This site on human lysosomal thioesterase PPT2 asks an antibody to cover a hydrophobic patch of tryptophan, phenylalanine and aliphatic side chains while accommodating the arginines and glutamates beside it. All structures and binding changes here are computed, and none is confirmed by measurement.

Target: SYKPVIVVHGLFDSSYSFRHLLEYINETHPGTVVTVLDLFDGRESLRPLWEQVQGFREAVVPIMAKAPQGVHLICYSQGGLVCRALLSVMDDHNVDSFISLSSPQMGQYGDTDYLKWLFPTSMRSNLYRICYSPWGQEFSICNYWHDPHHDDLYLNASSFLALINGERDHPNATVWRKNFLRVGHLVLIGGPDDGVITPWQSSFFGFYDANETVLEMEEQLVYLRDSFGLKTLLARGAIVRCPMAGISHTAWHSNRTLYETCIEPWLS

Starting Fv, numbered sequentially along each chain: VH: QVQLVQSGAEVKKPGSSVKVSCKASGGTFSSYAISWVRQAPGQGLEYLGYIIPIFGTANYNEKFKGRVTITADKSTSTAYMELSSLRSEDTAVYYCARVGYDSYGYEPFDYWGQGTMVTVSS VL: DVVMTQSPLSLPVTLGQPASISCRSSQSLVYSDGNTYLYWFQQRPGQSPRRLIYKVSNRDSGVPDRFSGSGSGTDFTLKISRVEAEDVGVYYCMQGTHTPYTFGQGTKLEIK

This is the structural model for those sequences.
Amino acid sequence: SYKPVIVVHGLFDSSYSFRHLLEYINETHPGTVVTVLDLFDGRESLRPLWEQVQGFREAVVPIMAKAPQGVHLICYSQGGLVCRALLSVMDDHNVDSFISLSSPQMGQYGDTDYLKWLFPTSMRSNLYRICYSPWGQEFSICNYWHDPHHDDLYLNASSFLALINGERDHPNATVWRKNFLRVGHLVLIGGPDDGVITPWQSSFFGFYDANETVLEMEEQLVYLRDSFGLKTLLARGAIVRCPMAGISHTAWHSNRTLYETCIEPWLS
Amino acid sequence: QVQLVQSGAEVKKPGSSVKVSCKASGGTFSSYAISWVRQAPGQGLEYLGYIIPIFGTANYNEKFKGRVTITADKSTSTAYMELSSLRSEDTAVYYCARVGYDSYGYEPFDYWGQGTMVTVSS
Amino acid sequence: DVVMTQSPLSLPVTLGQPASISCRSSQSLVYSDGNTYLYWFQQRPGQSPRRLIYKVSNRDSGVPDRFSGSGSGTDFTLKISRVEAEDVGVYYCMQGTHTPYTFGQGTKLEIK
Repeated sequence: SYKPVIVVHGLFDSSYSFRHLLEYINETHPGTVVTVLDLFDGRESLRPLWEQVQGFREAVVPIMAKAPQGVHLICYSQGGLVCRALLSVMDDHNVDSFISLSSPQMGQYGDTDYLKWLFPTSMRSNLYRICYSPWGQEFSICNYWHDPHHDDLYLNASSFLALINGERDHPNATVWRKNFLRVGHLVLIGGPDDGVITPWQSSFFGFYDANETVLEMEEQLVYLRDSFGLKTLLARGAIVRCPMAGISHTAWHSNRTLYETCIEPWLS
Repeated sequence: QVQLVQSGAEVKKPGSSVKVSCKASGGTFSSYAISWVRQAPGQGLEYLGYIIPIFGTANYNEKFKGRVTITADKSTSTAYMELSSLRSEDTAVYYCARVGYDSYGYEPFDYWGQGTMVTVSS
Repeated sequence: DVVMTQSPLSLPVTLGQPASISCRSSQSLVYSDGNTYLYWFQQRPGQSPRRLIYKVSNRDSGVPDRFSGSGSGTDFTLKISRVEAEDVGVYYCMQGTHTPYTFGQGTKLEIK
């Protein structure tokens, strides 16, 4: 029989969004137990990411306990950051495939569907003023906002992303790395036509330098220093990169070709 | 010049709710936070929560969780605080205050509304 | 919750003399960005509070230079070098580092 699948949704999202993904899994892997976690829905997805991680941890423990041979995670958009932190804080997780579905793994520096434009000036160049403060860090978007023109502020003020990436010292960093490395496979999915994740290469651990030139995963300090295990996973052959063009941000979980190419092979 | 103008005084019965408005003018409403702070007669200041209007949701003091709702209407530059299940100890002046940013950073409570007296009595 | 403790709670002062108000927090107010989010407010009789000092020692625009703030970590002080009649009111410290944000009890400054 197939390992159970746990699905974690993104910002302003809910479990209903994954109905097509559930159909695809049932067709190709009949009998698979799939749980789409119905936590932090809609506006609740703006709660601090550490609060969300704690809530999702509590929900996955019984599922993992009933499946000693392992589980798979499919984590969409903001949900991919929740899942990565989950894998770091759980010393007893049994995740085989961690499937990151167009998630801003190195951060976000762009307009998203949930932000509305209220000014003639670009909001992305000013959001650092809100986000890099204790007041802003109480909202999830600010937990992974990564302004490449204010990197010093990001490094010092981020309460989430800079910590789980090992970009700022944390007493648990060594334990978090050890826990994350227990994953069997890291499957990275995303593409240039996403339209929301900015840069789209963030889904592959790429990100902007100070000139807004994208540096790929292997050029990032967190990779080179192996801060949370990316270099080790790549050396093991455990990182799978599955870019696909032509898919908008809201369509990743409802595209059959994407599922068959990038997700299905990893649902053993 | 930023101004915060609040709605007028209210007298309410225990168990009811009150909704206080705070209209901002003379600045850019959506890019800063609006906080709510109250002051019981003869007492100090107590923080209730805040909203950053661009995110459309609020962060609350846990003491008031379940009883306070803070919202914002960007089109009218107005923030609202609604307190439900009112008790006599909720009698206070309710202030809105801006947490804004300028060229020097994101700084709390640089402008305050005039206050709204809410009296809870039977 | 972070407890902010002010001392004294009542401060009678002679015009022209200095005044000093202490504020102590139950936890460090240094945030991960290196900033200390400690603020001072003045509430004159019958008025809304007015911010005087932001981030420990920075005076707001329009605040006279006789007001100064200092301190670090958990111990903070507001000083008025020469008290004037218009300084009568209640002074509050506030911390903005930890949710929920909390105020001191207030120090009532009076002219004796």

Initially, heavy-chain CDR2 covers target Ile130 and Phe139, both CDR3 loops meet target Trp135, and light-chain CDR1 reaches target Pro134 and Asn156.

## Variant 1

Tyrosine in place of heavy-chain Asn59, with tryptophan in place of light-chain Thr99, is predicted to weaken binding. Both original residues only graze the target. Tyr59 packs against target Glu138 and Phe139 and hydrogen-bonds to the Glu138 backbone, while Trp99 finds no stable partner. These contacts do not explain the decline, and the starting design remains the baseline.

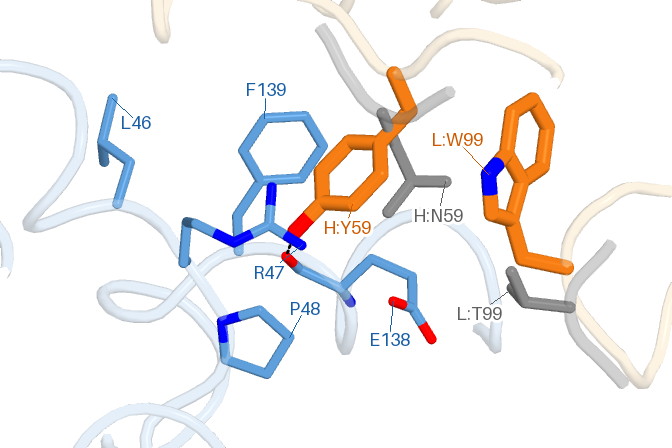
Heavy-chain Tyr59 and light-chain Trp99 with target Arg47, Glu138 and Phe139 (old side chains gray, new orange, target blue). Throughout, dashed lines are the polar contacts of just the one model drawn; some don't hold up in repeat predictions, and the text doesn't count them.

## Variant 2

Glycine in place of heavy-chain Val99, with tryptophan in place of light-chain Thr99, is expected to strengthen the complex greatly. Glycine gives up valine's contact with target Trp135, but Trp99 now rests against target Glu138, and light-chain Tyr101 gains a hydrogen bond to the target Pro134 backbone. Removing valine may let the chains settle around Trp135, although neither substitution is tested alone. Both enter the baseline.

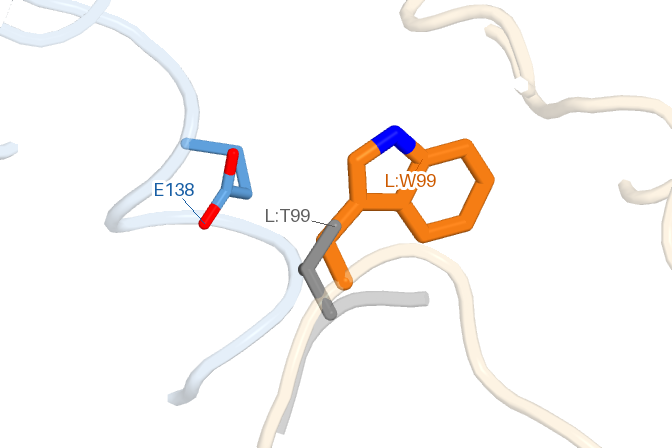
Light-chain Trp99 with target Glu138.

## Variant 3

With tyrosine in place of heavy-chain Phe55 and phenylalanine in place of heavy-chain Tyr106, the prediction is severely impaired binding. In the baseline, Phe55 contacts target Phe139, Ile141 and Cys142, and Tyr106 contacts target Ile130, Ser133 and Trp135. The variant cannot be placed reliably and is dropped. Burying a hydroxyl at position 55 or losing one at 106 could be responsible.

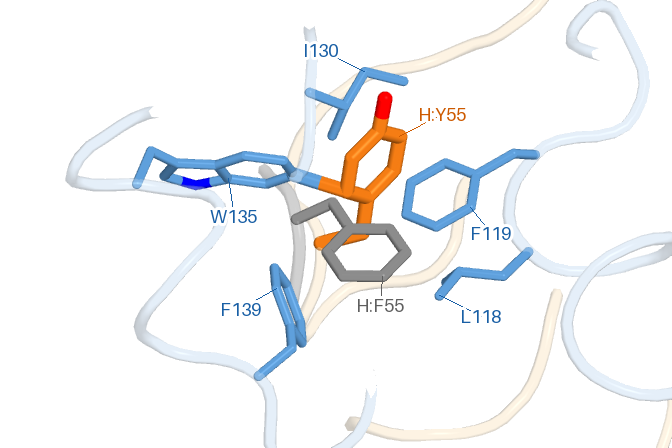
Heavy-chain Tyr55 with target Phe119, Ile130 and Phe139, the old binder superimposed on the new pose.

## Variant 4

Threonine in place of heavy-chain Ala58, with glutamine and phenylalanine in place of light-chain His98 and Tyr101, is predicted to weaken binding. Position 58 still skims target Phe139, and position 98 stays unengaged. Phe101 trades the hydrogen bond to target Pro134 for packing. Heavy-chain Phe55 loses target Ile141 and light-chain Tyr39 loses target Trp135, which may explain the decline. The baseline stands.

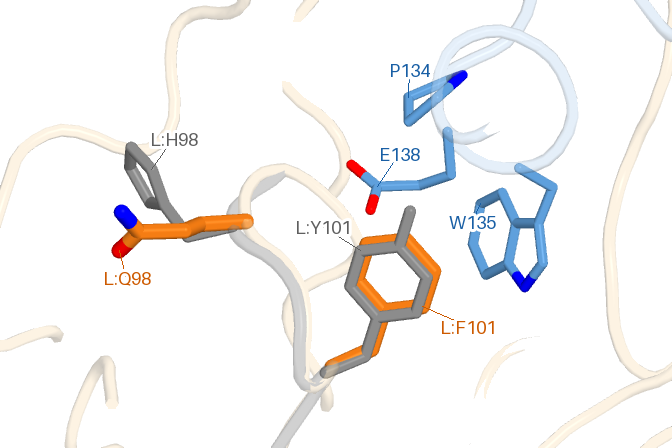
Light-chain Phe101 and Gln98 with target Pro134, Trp135 and Glu138.

## Variant 5

Aspartate and threonine in place of heavy-chain Ser31 and Tyr104, with phenylalanine in place of light-chain Tyr101, are expected to strengthen the complex. Asp31 firms up a marginal contact with target Met123, while Thr104 sheds one with target Leu153. Phe101 again lies against target Pro134 and Trp135, and light-chain Ser32 gains a hydrogen bond to the target Asn156 backbone. Phe101 also appears in variant 4, so credit belongs to the combination, which becomes the baseline.

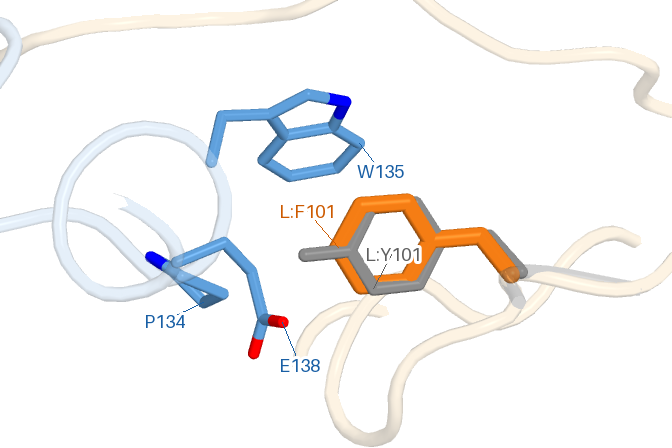
Light-chain Phe101 with target Pro134, Trp135 and Glu138.

## Variant 6

If glycine is introduced in place of heavy-chain Thr57, predicted binding hardly changes. Packing against target Arg43, Leu46 and Phe139 fades. In possible compensation, the heavy-chain Gly56 backbone hydrogen-bonds to Arg43, and heavy-chain Asp31 forms a salt bridge with target Arg129. The baseline is retained.

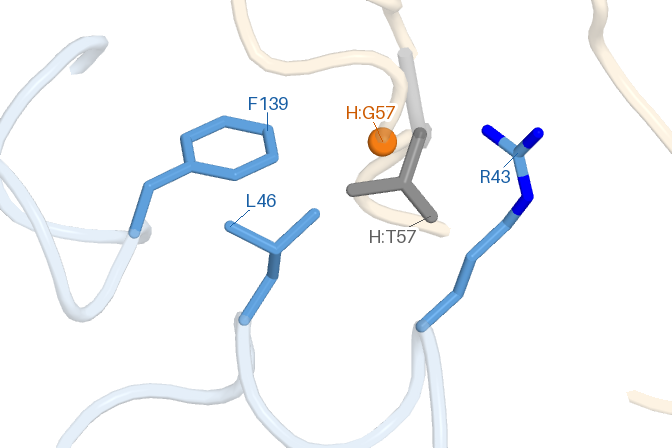
Heavy-chain Gly57 with target Arg43, Leu46 and Phe139.

## Variant 7

Isoleucine in place of heavy-chain Pro108 is predicted to leave binding about the same. Both side chains lean on target Trp135, suggesting that nonpolar contact matters more here than the proline ring. Proline stays.

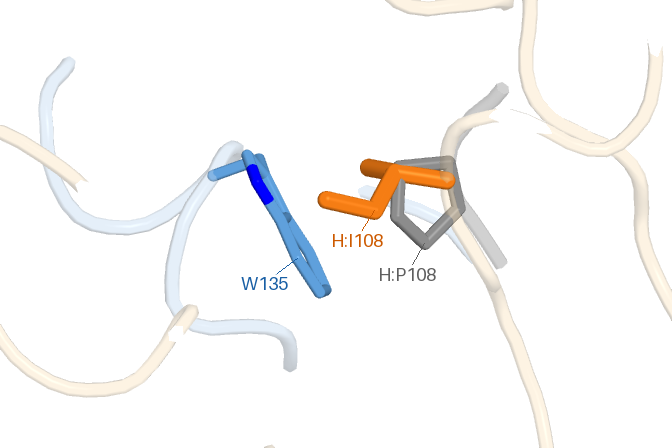
Heavy-chain Ile108 with target Trp135.

## Variant 8

Arginine and serine in place of heavy-chain Asn59 and Gly100, with threonine in place of light-chain His98, are expected to leave the complex about as stable. Asparagine's hydrogen bond to target Glu138 gives way to salt bridges with target Glu51 and Glu138, perhaps offset by repulsion from target Arg47. The other two positions make no lasting contact before or after. Nothing is carried forward.

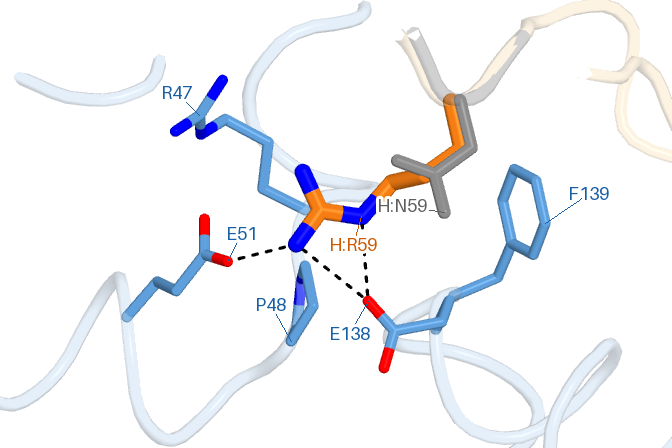
Heavy-chain Arg59 with target Arg47, Glu51 and Glu138.

## Variant 9

With glycine and arginine in place of heavy-chain Thr57 and Asn59, and lysine in place of light-chain His98, the prediction is slightly improved binding. Gly57 loosens threonine's packing. Arg59 repeats its salt bridges, still near target Arg47, and now also lies against target Phe139, possibly using room left by threonine. Lys98 has no steady contact, though an indirect contribution remains possible. All three join the baseline.

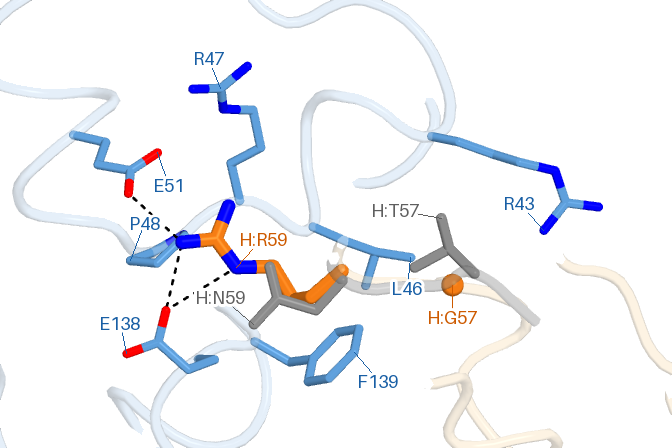
Heavy-chain Arg59 and Gly57 with target Arg43, Arg47, Glu51, Glu138 and Phe139.

## Variant 10

Valine in place of both heavy-chain Ser30 and Tyr50 is predicted to have little effect on binding. Position 30 loses target Phe119, while position 50 keeps target Phe139 but loses its packing and hydrogen bond with target Trp135. New contacts between heavy-chain Lys74 and target Leu118 may compensate. The baseline holds.

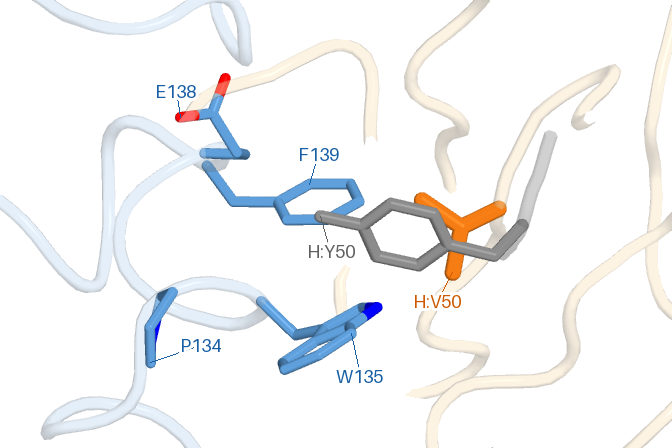
Heavy-chain Val50 with target Trp135 and Phe139.

## Variant 11

Glutamine and serine in place of heavy-chain Gly57 and Gly100 are expected to leave the strength of the complex much the same. Gln57 packs against target Arg43, Leu46 and Phe139, which glycine only brushes, and hydrogen-bonds to the Arg43 backbone. Ser100 remains unengaged. The cost of ordering a flexible side chain may cancel the added contacts, and neither substitution is kept.

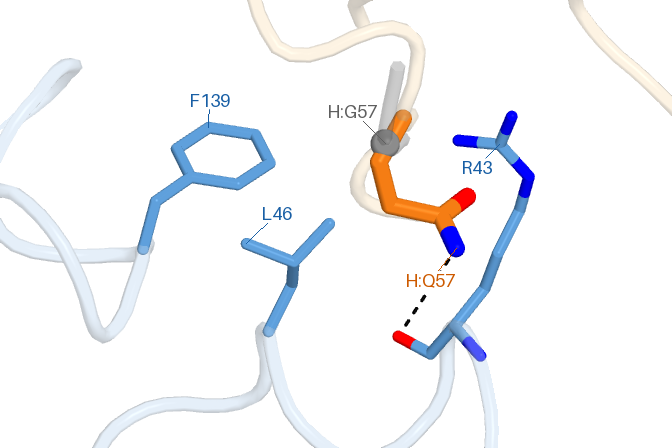
Heavy-chain Gln57 with target Arg43, Leu46 and Phe139.

## Variant 12

If phenylalanine is introduced in place of heavy-chain Tyr50, computed binding is essentially unchanged. The ring still meets target Trp135 and Phe139 and adds target Glu138, so the lost hydrogen bond to the Trp135 backbone appears dispensable. Tyrosine stays.

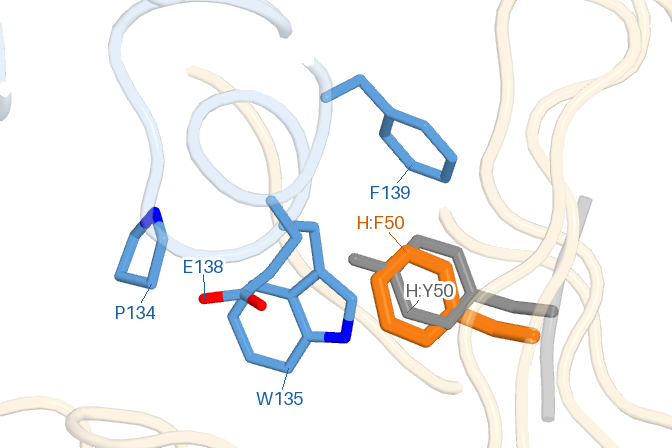
Heavy-chain Phe50 with target Trp135, Glu138 and Phe139.

## Variant 13

Phenylalanine, threonine and serine in place of heavy-chain Ser30, Gly57 and Gly100 are predicted to leave binding roughly level. Position 30 shifts from target Phe119 to Pro120, Thr57 regains packing against target Leu46 and Phe139, and Ser100 has no stable partner. These arrangements appear comparable, and the baseline stands.

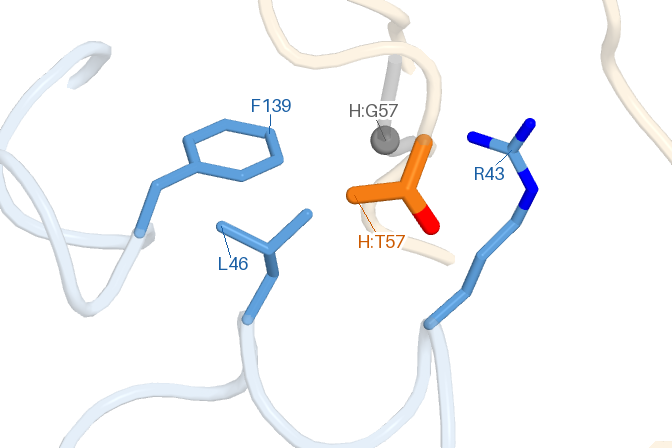
Heavy-chain Thr57 with target Arg43, Leu46 and Phe139.

## Variant 14

Threonine, serine and alanine in place of heavy-chain Gly57, Gly100 and Pro108 are expected to give a similarly stable complex. Thr57 and Ser100 behave as in variant 13, and alanine preserves proline's contact with target Trp135. Heavy-chain Ala33 gains Trp135, while heavy-chain Ile54 and Phe55 lose target Met123 and Leu127, respectively, plausibly an even exchange. The baseline is retained.

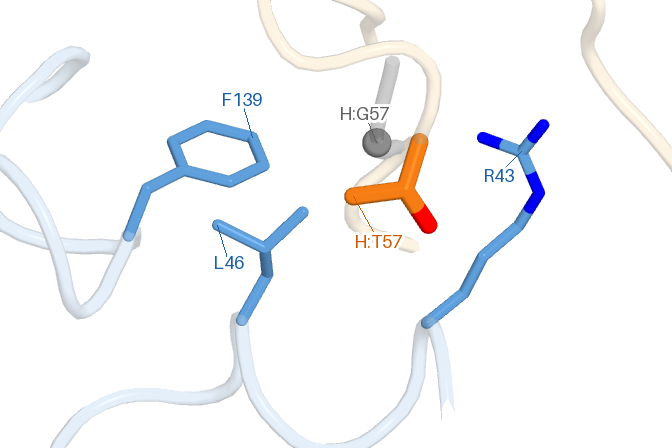
Heavy-chain Thr57 beside target Arg43, Leu46 and Phe139.

## The resulting design

Variant 9 is the best overall and is predicted to bind far better than the start, with a confidently modelled interface. It carries heavy-chain Asp31, Gly57, Arg59, Gly99 and Thr104, and light-chain Lys98, Trp99 and Phe101.

Final Fv: VH: QVQLVQSGAEVKKPGSSVKVSCKASGGTFSDYAISWVRQAPGQGLEYLGYIIPIFGGARYNEKFKGRVTITADKSTSTAYMELSSLRSEDTAVYYCARGGYDSTGYEPFDYWGQGTMVTVSS VL: DVVMTQSPLSLPVTLGQPASISCRSSQSLVYSDGNTYLYWFQQRPGQSPRRLIYKVSNRDSGVPDRFSGSGSGTDFTLKISRVEAEDVGVYYCMQGTKWPFTFGQGTKLEIK

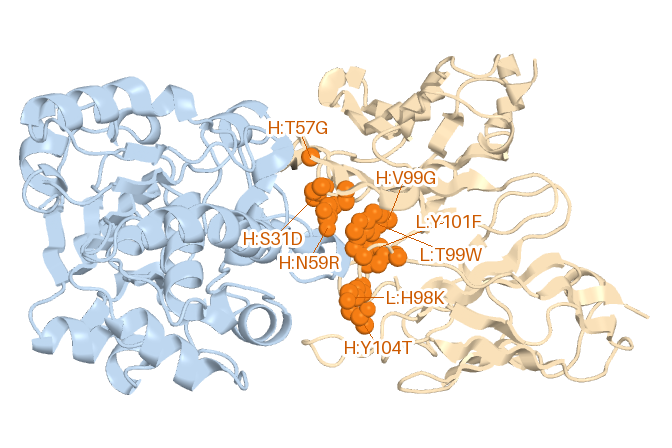
The final complex, with the target pale blue, the binder pale orange and substituted side chains as orange spheres.

## What the predictions favor

The predictions favor a largely aromatic enclosure of target Pro134 and Trp135, including heavy-chain Tyr106 and light-chain Tyr31, Tyr37, Tyr39 and Phe101. Nonpolar heavy-chain Ile52, Ile54 and Phe55 cover the adjoining hydrophobic patch. The largest predicted gain pairs glycine at heavy-chain 99 with tryptophan at light-chain 99, and heavy-chain Asp31 and Thr104 with light-chain Phe101 add to it. Heavy-chain Arg59 reaches target Glu51 and Glu138, but a slight gain appears only alongside heavy-chain Gly57 and light-chain Lys98.

Heavy-chain positions 50 and 108 accept several nonpolar side chains, and heavy-chain 30, 57 and 100 also tolerate change. The chief combination to avoid is heavy-chain Tyr55 with Phe106. Heavy-chain Tyr59 with light-chain Trp99 is disfavored on the starting background, as is the later grouping of heavy-chain Thr58 with light-chain Gln98 and Phe101.